Engineer: The surface this nanobody covers is a mostly helical patch on a DUF6457 domain-containing protein, where charged side chains mix with nonpolar ones.

The target is: MSDEAKKMEIMGKWLDAVADELGLDATQYKANRDELLNLTAKIAHGPSRPGAPMTLFLIGLTSASSGEVSQAVTKIEELIERYEG

The starting binder is: QVQLVQSGGGLVQAGGSLRLSCAASVRLSSIYDMGWYRQAPGKQRELVADITVSGTTAYADSGKGRFTISRDNAKNTVYLQMNRLKPEDTAVYYCHAFFYSGGYYKAWGQGTQVTVSS

The predicted pose of the binder on its target:
Amino acid sequence: MSDEAKKMEIMGKWLDAVADELGLDATQYKANRDELLNLTAKIAHGPSRPGAPMTLFLIGLTSASSGEVSQAVTKIEELIERYEG
Amino acid sequence: QVQLVQSGGGLVQAGGSLRLSCAASVRLSSIYDMGWYRQAPGKQRELVADITVSGTTAYADSGKGRFTISRDNAKNTVYLQMNRLKPEDTAVYYCHAFFYSGGYYKAWGQGTQVTVSS
Repeated sequence: MSDEAKKMEIMGKWLDAVADELGLDATQYKANRDELLNLTAKIAHGPSRPGAPMTLFLIGLTSASSGEVSQAVTKIEELIERYEG
Repeated sequence: QVQLVQSGGGLVQAGGSLRLSCAASVRLSSIYDMGWYRQAPGKQRELVADITVSGTTAYADSGKGRFTISRDNAKNTVYLQMNRLKPEDTAVYYCHAFFYSGGYYKAWGQGTQVTVSS
């Protein structure tokens, strides 16, 4: 098992525990996992490393569904492209 | 570049069983997790079950206790055994894989219709 596969397994176990503690469906995060991980990297290597977790929080505040999360991710990706800092 | 080829599905009476299969074009050890989503008309696509490279399984509440996911590394295939099917399980079932290739990606199978008649 690669180091990256181990990291994903560890993340999955942690998020299962978080979902249980918060009373959430533990499978919900998987729907947007890829695009959120990619967005985190784009923000951290672009406009702001500490801005990455805060941007994801803001996306969560505006999104009631996996589809709305995906729409918000697209908007933020477009913002990154035009952002001058 | 991960291709997923699905088989199984079809029409079944309530209380019946179906087995879905999904074969990957790469070794399963190269995929972080693999499994199924489903989408009913007018609803969002939702995760049904998946299995990680280490064999850890996860199930959505809707199928917990009735569905079993498994993997066969020799055949590069995962299986979803669906028992005690209900009309509410009627949907298109999509195999998915989560992996890394210069970024994080999902691959999707072509979809298969599962119809459970009452």

How do they meet?

Analyst: All the structures and binding effects here are computed, and none is measured. Numbering is sequential along each chain, without an antibody scheme. The binder's CDR1 lies against target Glu4, Ala5, Met8 and Arg33, while CDR2 gathers around target Glu9. CDR3 reaches target Met8 and residues from Ala31 to Asn38.

Engineer: Is S54Y, in CDR2, neutral for binding?

Analyst: No, it is predicted to be beneficial, and this becomes the working design. Serine hydrogen-bonds to target Glu9, whereas tyrosine rests against target Met1, Ala5, Lys6 and Glu9. The ring's broad contact probably outweighs the lost bond.

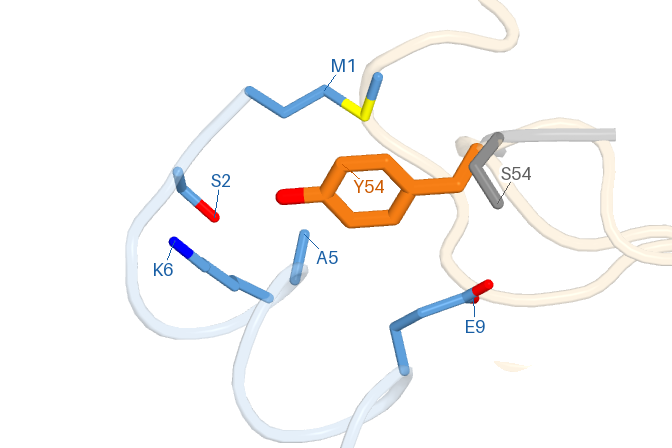
S54Y beside target Met1, Ala5, Lys6 and Glu9, with the old side chain gray, the new one orange and target residues blue. In every panel, a dashed line is a polar contact in that particular model; a bond that most other predictions lack is treated as absent in the text.

Engineer: Do V53N, Y54S and T56S together weaken or strengthen the grip?

Analyst: They greatly weaken the predicted grip. The replaced CDR2 residues cover target Met1, Ala5, Lys6 and Glu9, and the variant has no reliable placement. Lost packing is plausible, but the blame cannot be divided here.

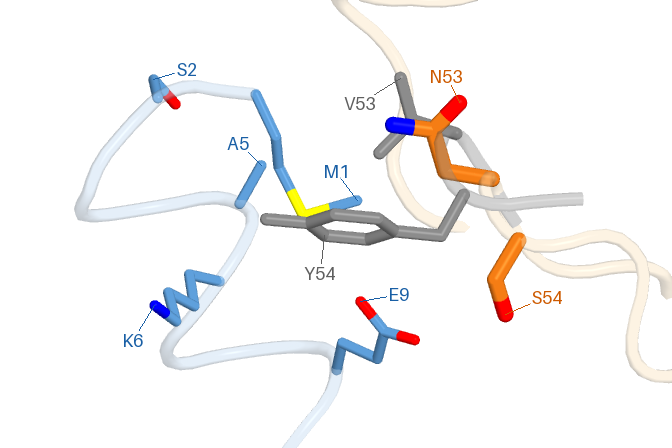
Y54S and V53N near target Met1, Ala5, Lys6 and Glu9.

Engineer: Would you keep Y32L, in CDR1, or drop it?

Analyst: Drop it; predicted binding suffers badly. Tyrosine lies against target Ala5 and Met8, and with leucine the binder's position becomes uncertain. A branched nonpolar side chain seems a poor stand-in for the flat ring.

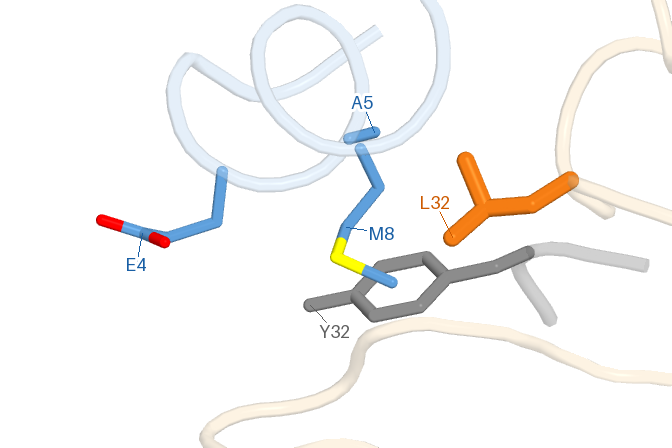
Y32L with target Glu4, Ala5 and Met8.

Engineer: How would D33E, next door, change engagement with the target?

Analyst: It strengthens modelled engagement and joins the working design. Aspartate forms a salt bridge with target Arg33, while glutamate, one carbon longer, bridges to target Lys30 as well. That reach may explain the gain, though neighbouring contacts also shift: binder Tyr32 leaves target Glu4 and gains hydrogen bonds to Met8 and Glu9.

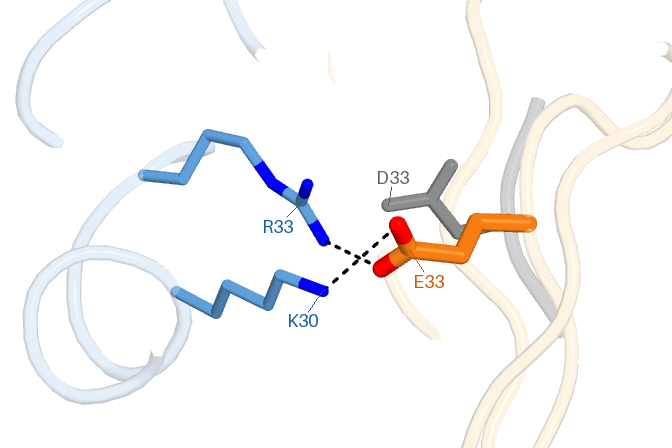
D33E with target Lys30 and Arg33.

Engineer: Is T56R, in CDR2, a neutral substitution?

Analyst: Yes, about neutral in the predictions, so threonine stays. Arginine replaces a hydrogen bond to target Glu9 with salt bridges to Glu9 and Asp16, and touches target Gly12 and Lys13. The cost of immobilising and dehydrating a long charged side chain may cancel those gains.

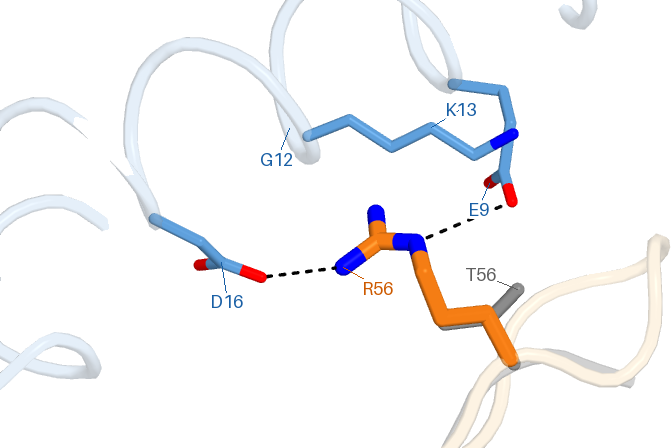
T56R among target Glu9, Gly12, Lys13 and Asp16.

Engineer: Does K106D, in CDR3, loosen or tighten the grip?

Analyst: It is expected to loosen it severely. Lysine makes a salt bridge with target Asp34 and a hydrogen bond to the backbone of target Ala31. Aspartate yields no dependable complex, plausibly because it supplies neither interaction and sets acid against acid.

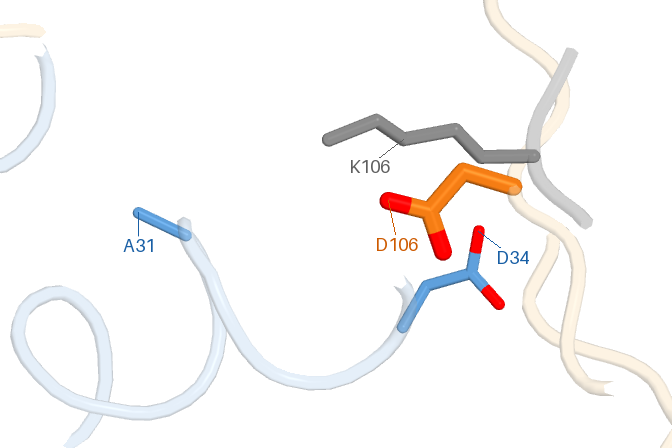
K106D beside target Ala31 and Asp34.

Engineer: Is F98I, also in CDR3, one to keep or drop?

Analyst: Drop it; computed binding is far worse. Phenylalanine spans target Met8, Arg33 and Asp34, but isoleucine reaches only Asp34, and binder Lys106 loses its salt bridge. The ring appears to fill a space that isoleucine cannot.

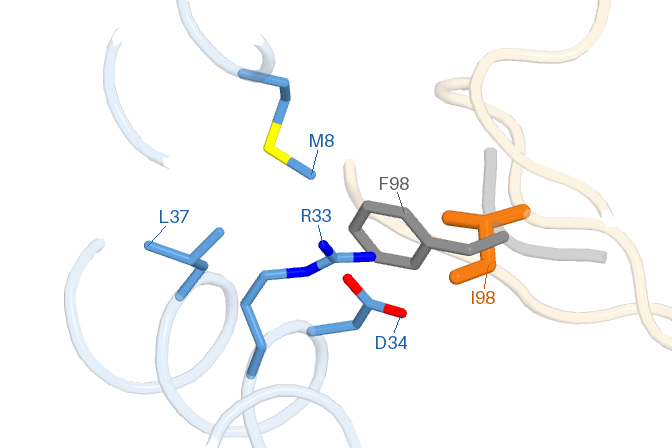
F98I among target Met8, Arg33, Asp34 and Leu37.

Engineer: What do Y32H, T52V and T56V together do to engagement?

Analyst: They sharply weaken predicted engagement. Each original residue, in CDR1 or CDR2, hydrogen-bonds to target Glu9, and the variant cannot be placed with confidence. Removing their hydroxyls may leave that acid short of partners, though no substitution is isolated.

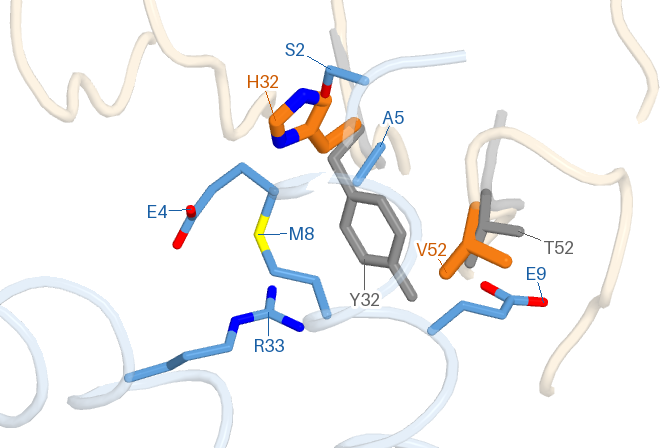
Y32H and T52V, laid onto the earlier design's pose, near target Ala5, Met8 and Glu9.

Engineer: Is Y104W, in CDR3, neutral as far as binding goes?

Analyst: No, it is predicted to be detrimental. Tryptophan retains tyrosine's contact with target Glu4, Met8, Asp34 and Leu37, and the backbone still bonds to target Asn38. However, the hydrogen bond to Glu4 and the packing against Asn38 disappear, suggesting that tyrosine's hydroxyl and shape fit better.

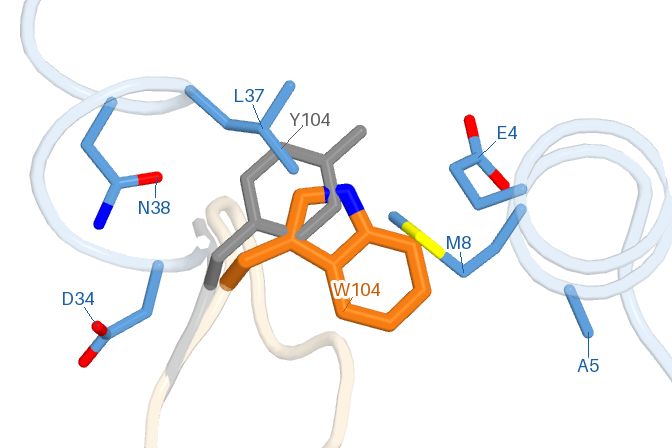
Y104W with target Glu4, Met8, Asp34, Leu37 and Asn38.

Engineer: Does Y54S alone weaken or strengthen the hold?

Analyst: It weakens the modelled hold. Serine touches target Met1 and hydrogen-bonds to Glu9, but gives up the ring's packing against target Ala5, Lys6 and Glu9 and its bond to the Lys6 backbone. Coverage again seems to matter at this CDR2 position.

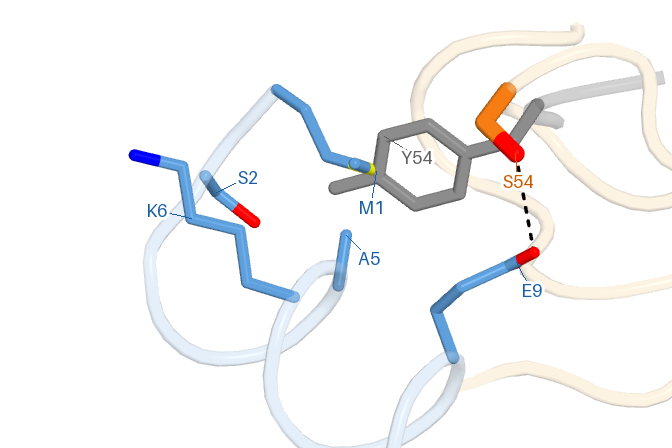
Y54S near target Met1, Ala5, Lys6 and Glu9.

Engineer: Would you keep or discard F98D?

Analyst: Discard it; predicted binding falls steeply. Aspartate gains a salt bridge to target Arg33, but loses the ring's packing and sits near the like charge of target Asp34. Binder Tyr32 also loses its bonds to target Met8 and Glu9. An ion pair apparently cannot repay that.

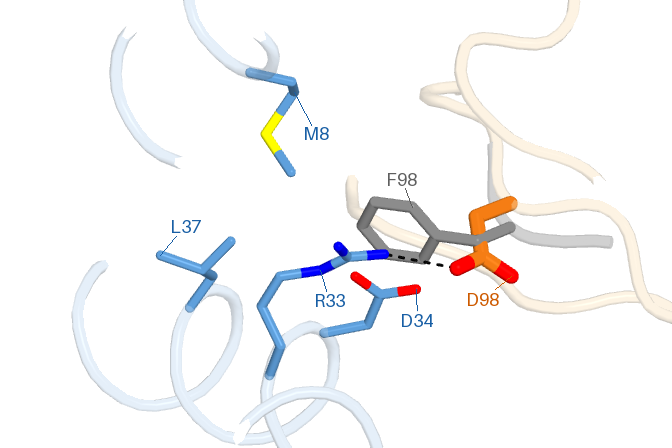
F98D among target Met8, Arg33, Asp34 and Leu37.

Engineer: How would T56H alter engagement?

Analyst: It weakens computed engagement. Histidine hydrogen-bonds to target Glu9, as threonine does, and also leans against it. These contacts do not explain the decline.

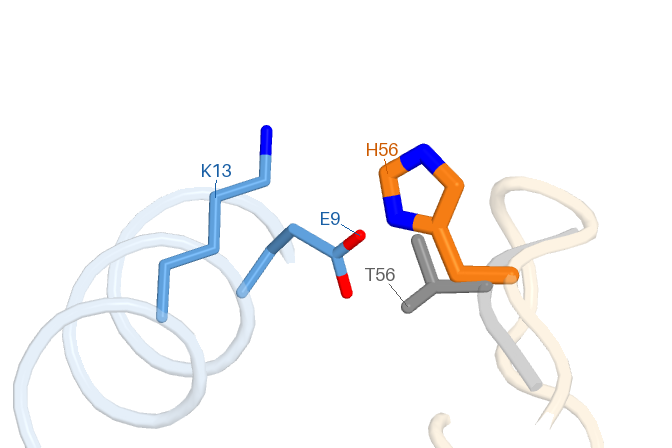
T56H beside target Glu9 and Lys13.

Engineer: Is Y32D neutral?

Analyst: No, it is predicted to be highly detrimental. Tyrosine packs against target Ala5, Met8 and Glu9, bonding to the Met8 and Glu9 backbone and the Glu9 side chain. Aspartate leaves no trustworthy arrangement. As with leucine, the missing ring may matter, and nearby target acids could add repulsion.

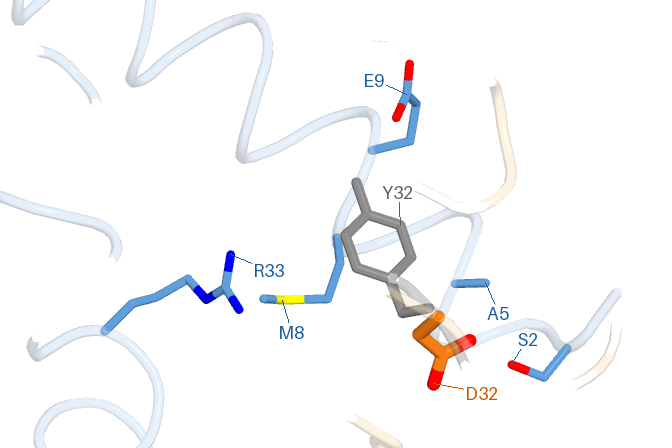
Y32D with target Ala5, Met8, Glu9 and Arg33.

Engineer: Does G103N, in CDR3, weaken or strengthen the grip?

Analyst: Neither; the predicted grip is essentially unchanged, and glycine stays. Glycine only grazes target Asn38, while asparagine settles against it. This peripheral contact seems to add little.

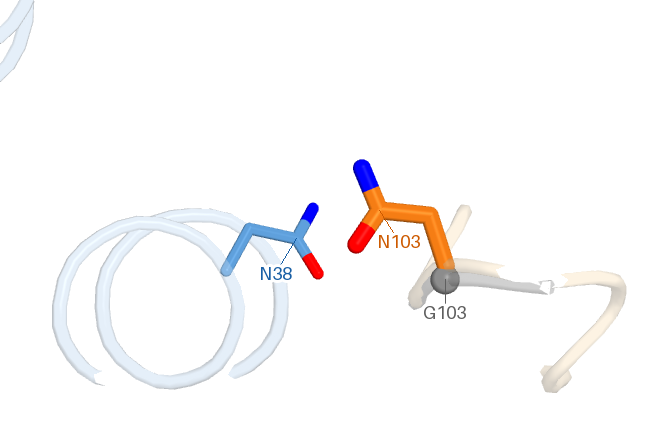
G103N beside target Asn38.

Engineer: Should K106Y be kept or dropped?

Analyst: Dropped; modelled binding suffers greatly. Lysine engages target Ala31 and Asp34, but no convincing complex emerges with tyrosine. Since both an uncharged and an acidic replacement fare badly, the positive charge probably matters.

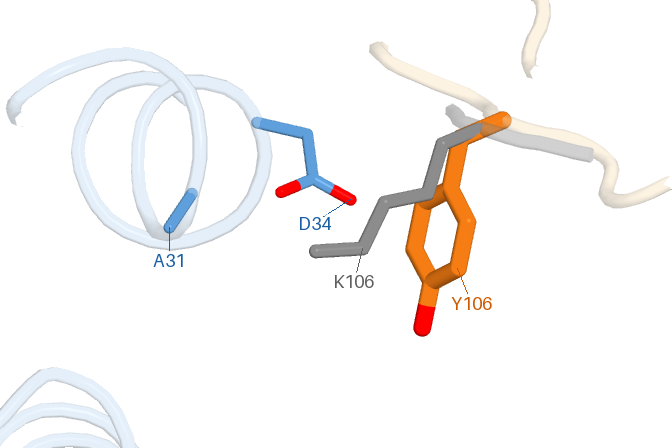
K106Y, laid onto the earlier design's pose, with target Ala31 and Asp34.

Engineer: How would Y32F, T56R and Y105K together change engagement?

Analyst: They strengthen predicted engagement, and all enter the working design. Binder Phe32 gives up tyrosine's hydrogen bonds and lies against target Glu4, Ala5 and Met8. Binder Arg56 trades threonine's hydrogen bond for salt bridges to target Glu9 and Asp16. In CDR3, position 105 only brushes target Asp34, before and after. T56R alone is about neutral and the others are not isolated, so the credit belongs to the combination.

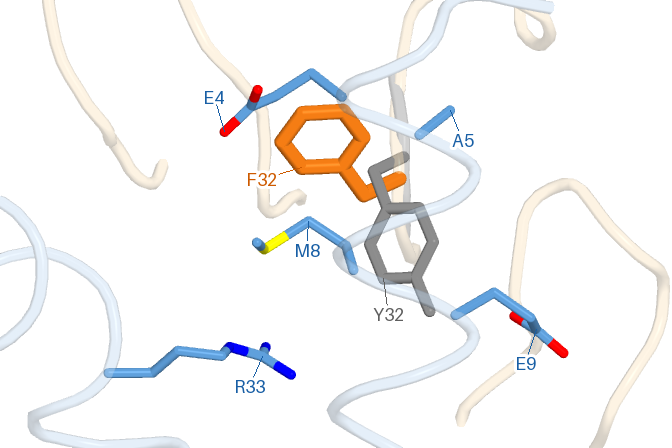
Y32F near target Glu4, Ala5, Met8 and Glu9.

Engineer: Is the combination of R56E, F98Q and K106M neutral?

Analyst: No, it is computed to be very harmful. The original residues provide salt bridges to target Glu9, Asp16 and Asp34, plus a ring against Met8 and Arg33. The variant's binding geometry is unresolved. Losing positive charges and aromatic packing could both contribute.

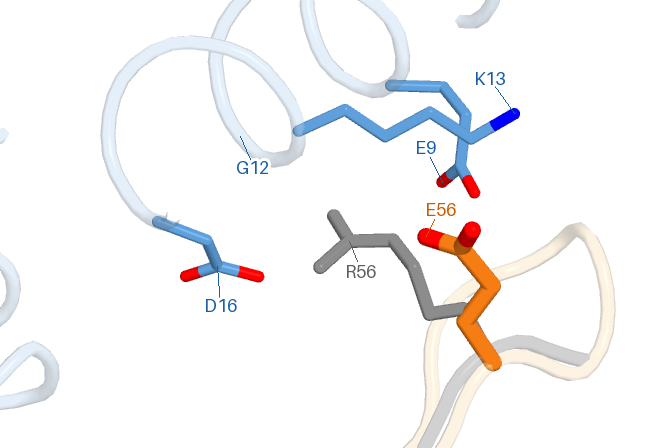
R56E, laid onto the earlier design's pose, near target Glu9, Gly12, Lys13 and Asp16.

Engineer: Does Y104V loosen or tighten the hold?

Analyst: It loosens the predicted hold drastically. Valine keeps contact with target Asp34 and Leu37 and the backbone bond to Asn38, but no longer reaches target Glu4 or Met8. It seems too short to span both helical stretches.

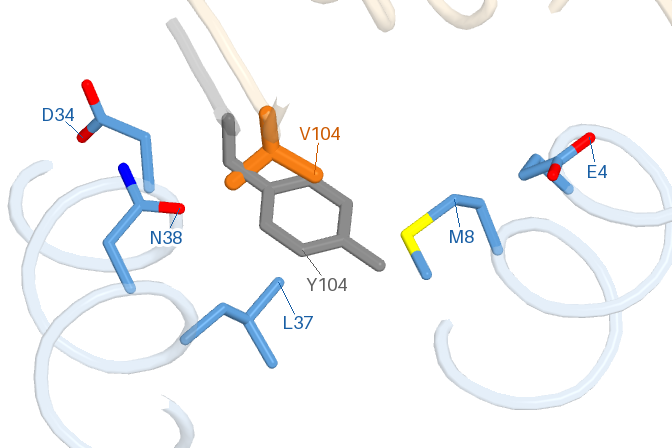
Y104V with target Glu4, Met8, Asp34, Leu37 and Asn38.

Engineer: Which design is best overall?

Analyst: The one carrying Y32F, D33E, S54Y, T56R and Y105K. It is predicted to bind far better than the start, with a confidently modelled interface.

Its sequence is: QVQLVQSGGGLVQAGGSLRLSCAASVRLSSIFEMGWYRQAPGKQRELVADITVYGRTAYADSGKGRFTISRDNAKNTVYLQMNRLKPEDTAVYYCHAFFYSGGYKKAWGQGTQVTVSS

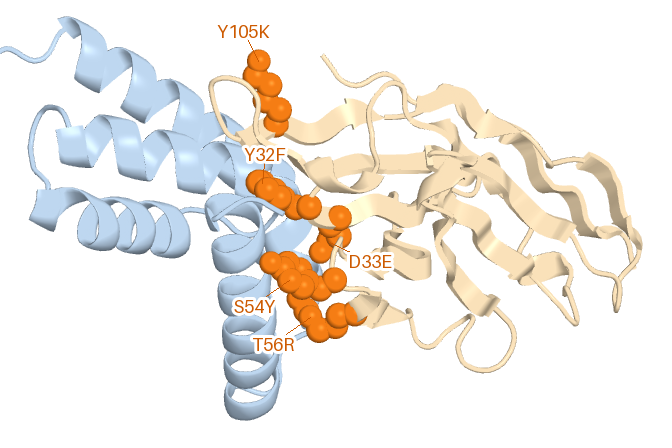
The final complex, with the target pale blue, the binder pale orange and side chains that differ from the start as orange spheres.

Engineer: What does this target want from a binder?

Analyst: The predictions favor aromatic rings around target Met8: phenylalanine or tyrosine at binder position 32, phenylalanine at 98 and tyrosine at 104. They also favor tyrosine at binder position 54, covering the start of the target chain.

Around those rings, they favor complementary charges, with binder Glu33 reaching target Lys30 and Arg33, and binder Lys106 meeting target Asp34. Target Glu9 has polar partners in binder Thr52 and either threonine or arginine at 56, though arginine accompanies a gain only in combination.

They disfavor swapping the rings for smaller or acidic side chains, tryptophan at binder position 104, histidine at 56 and losing the positive charge at 106. An added contact does not by itself mean better predicted binding.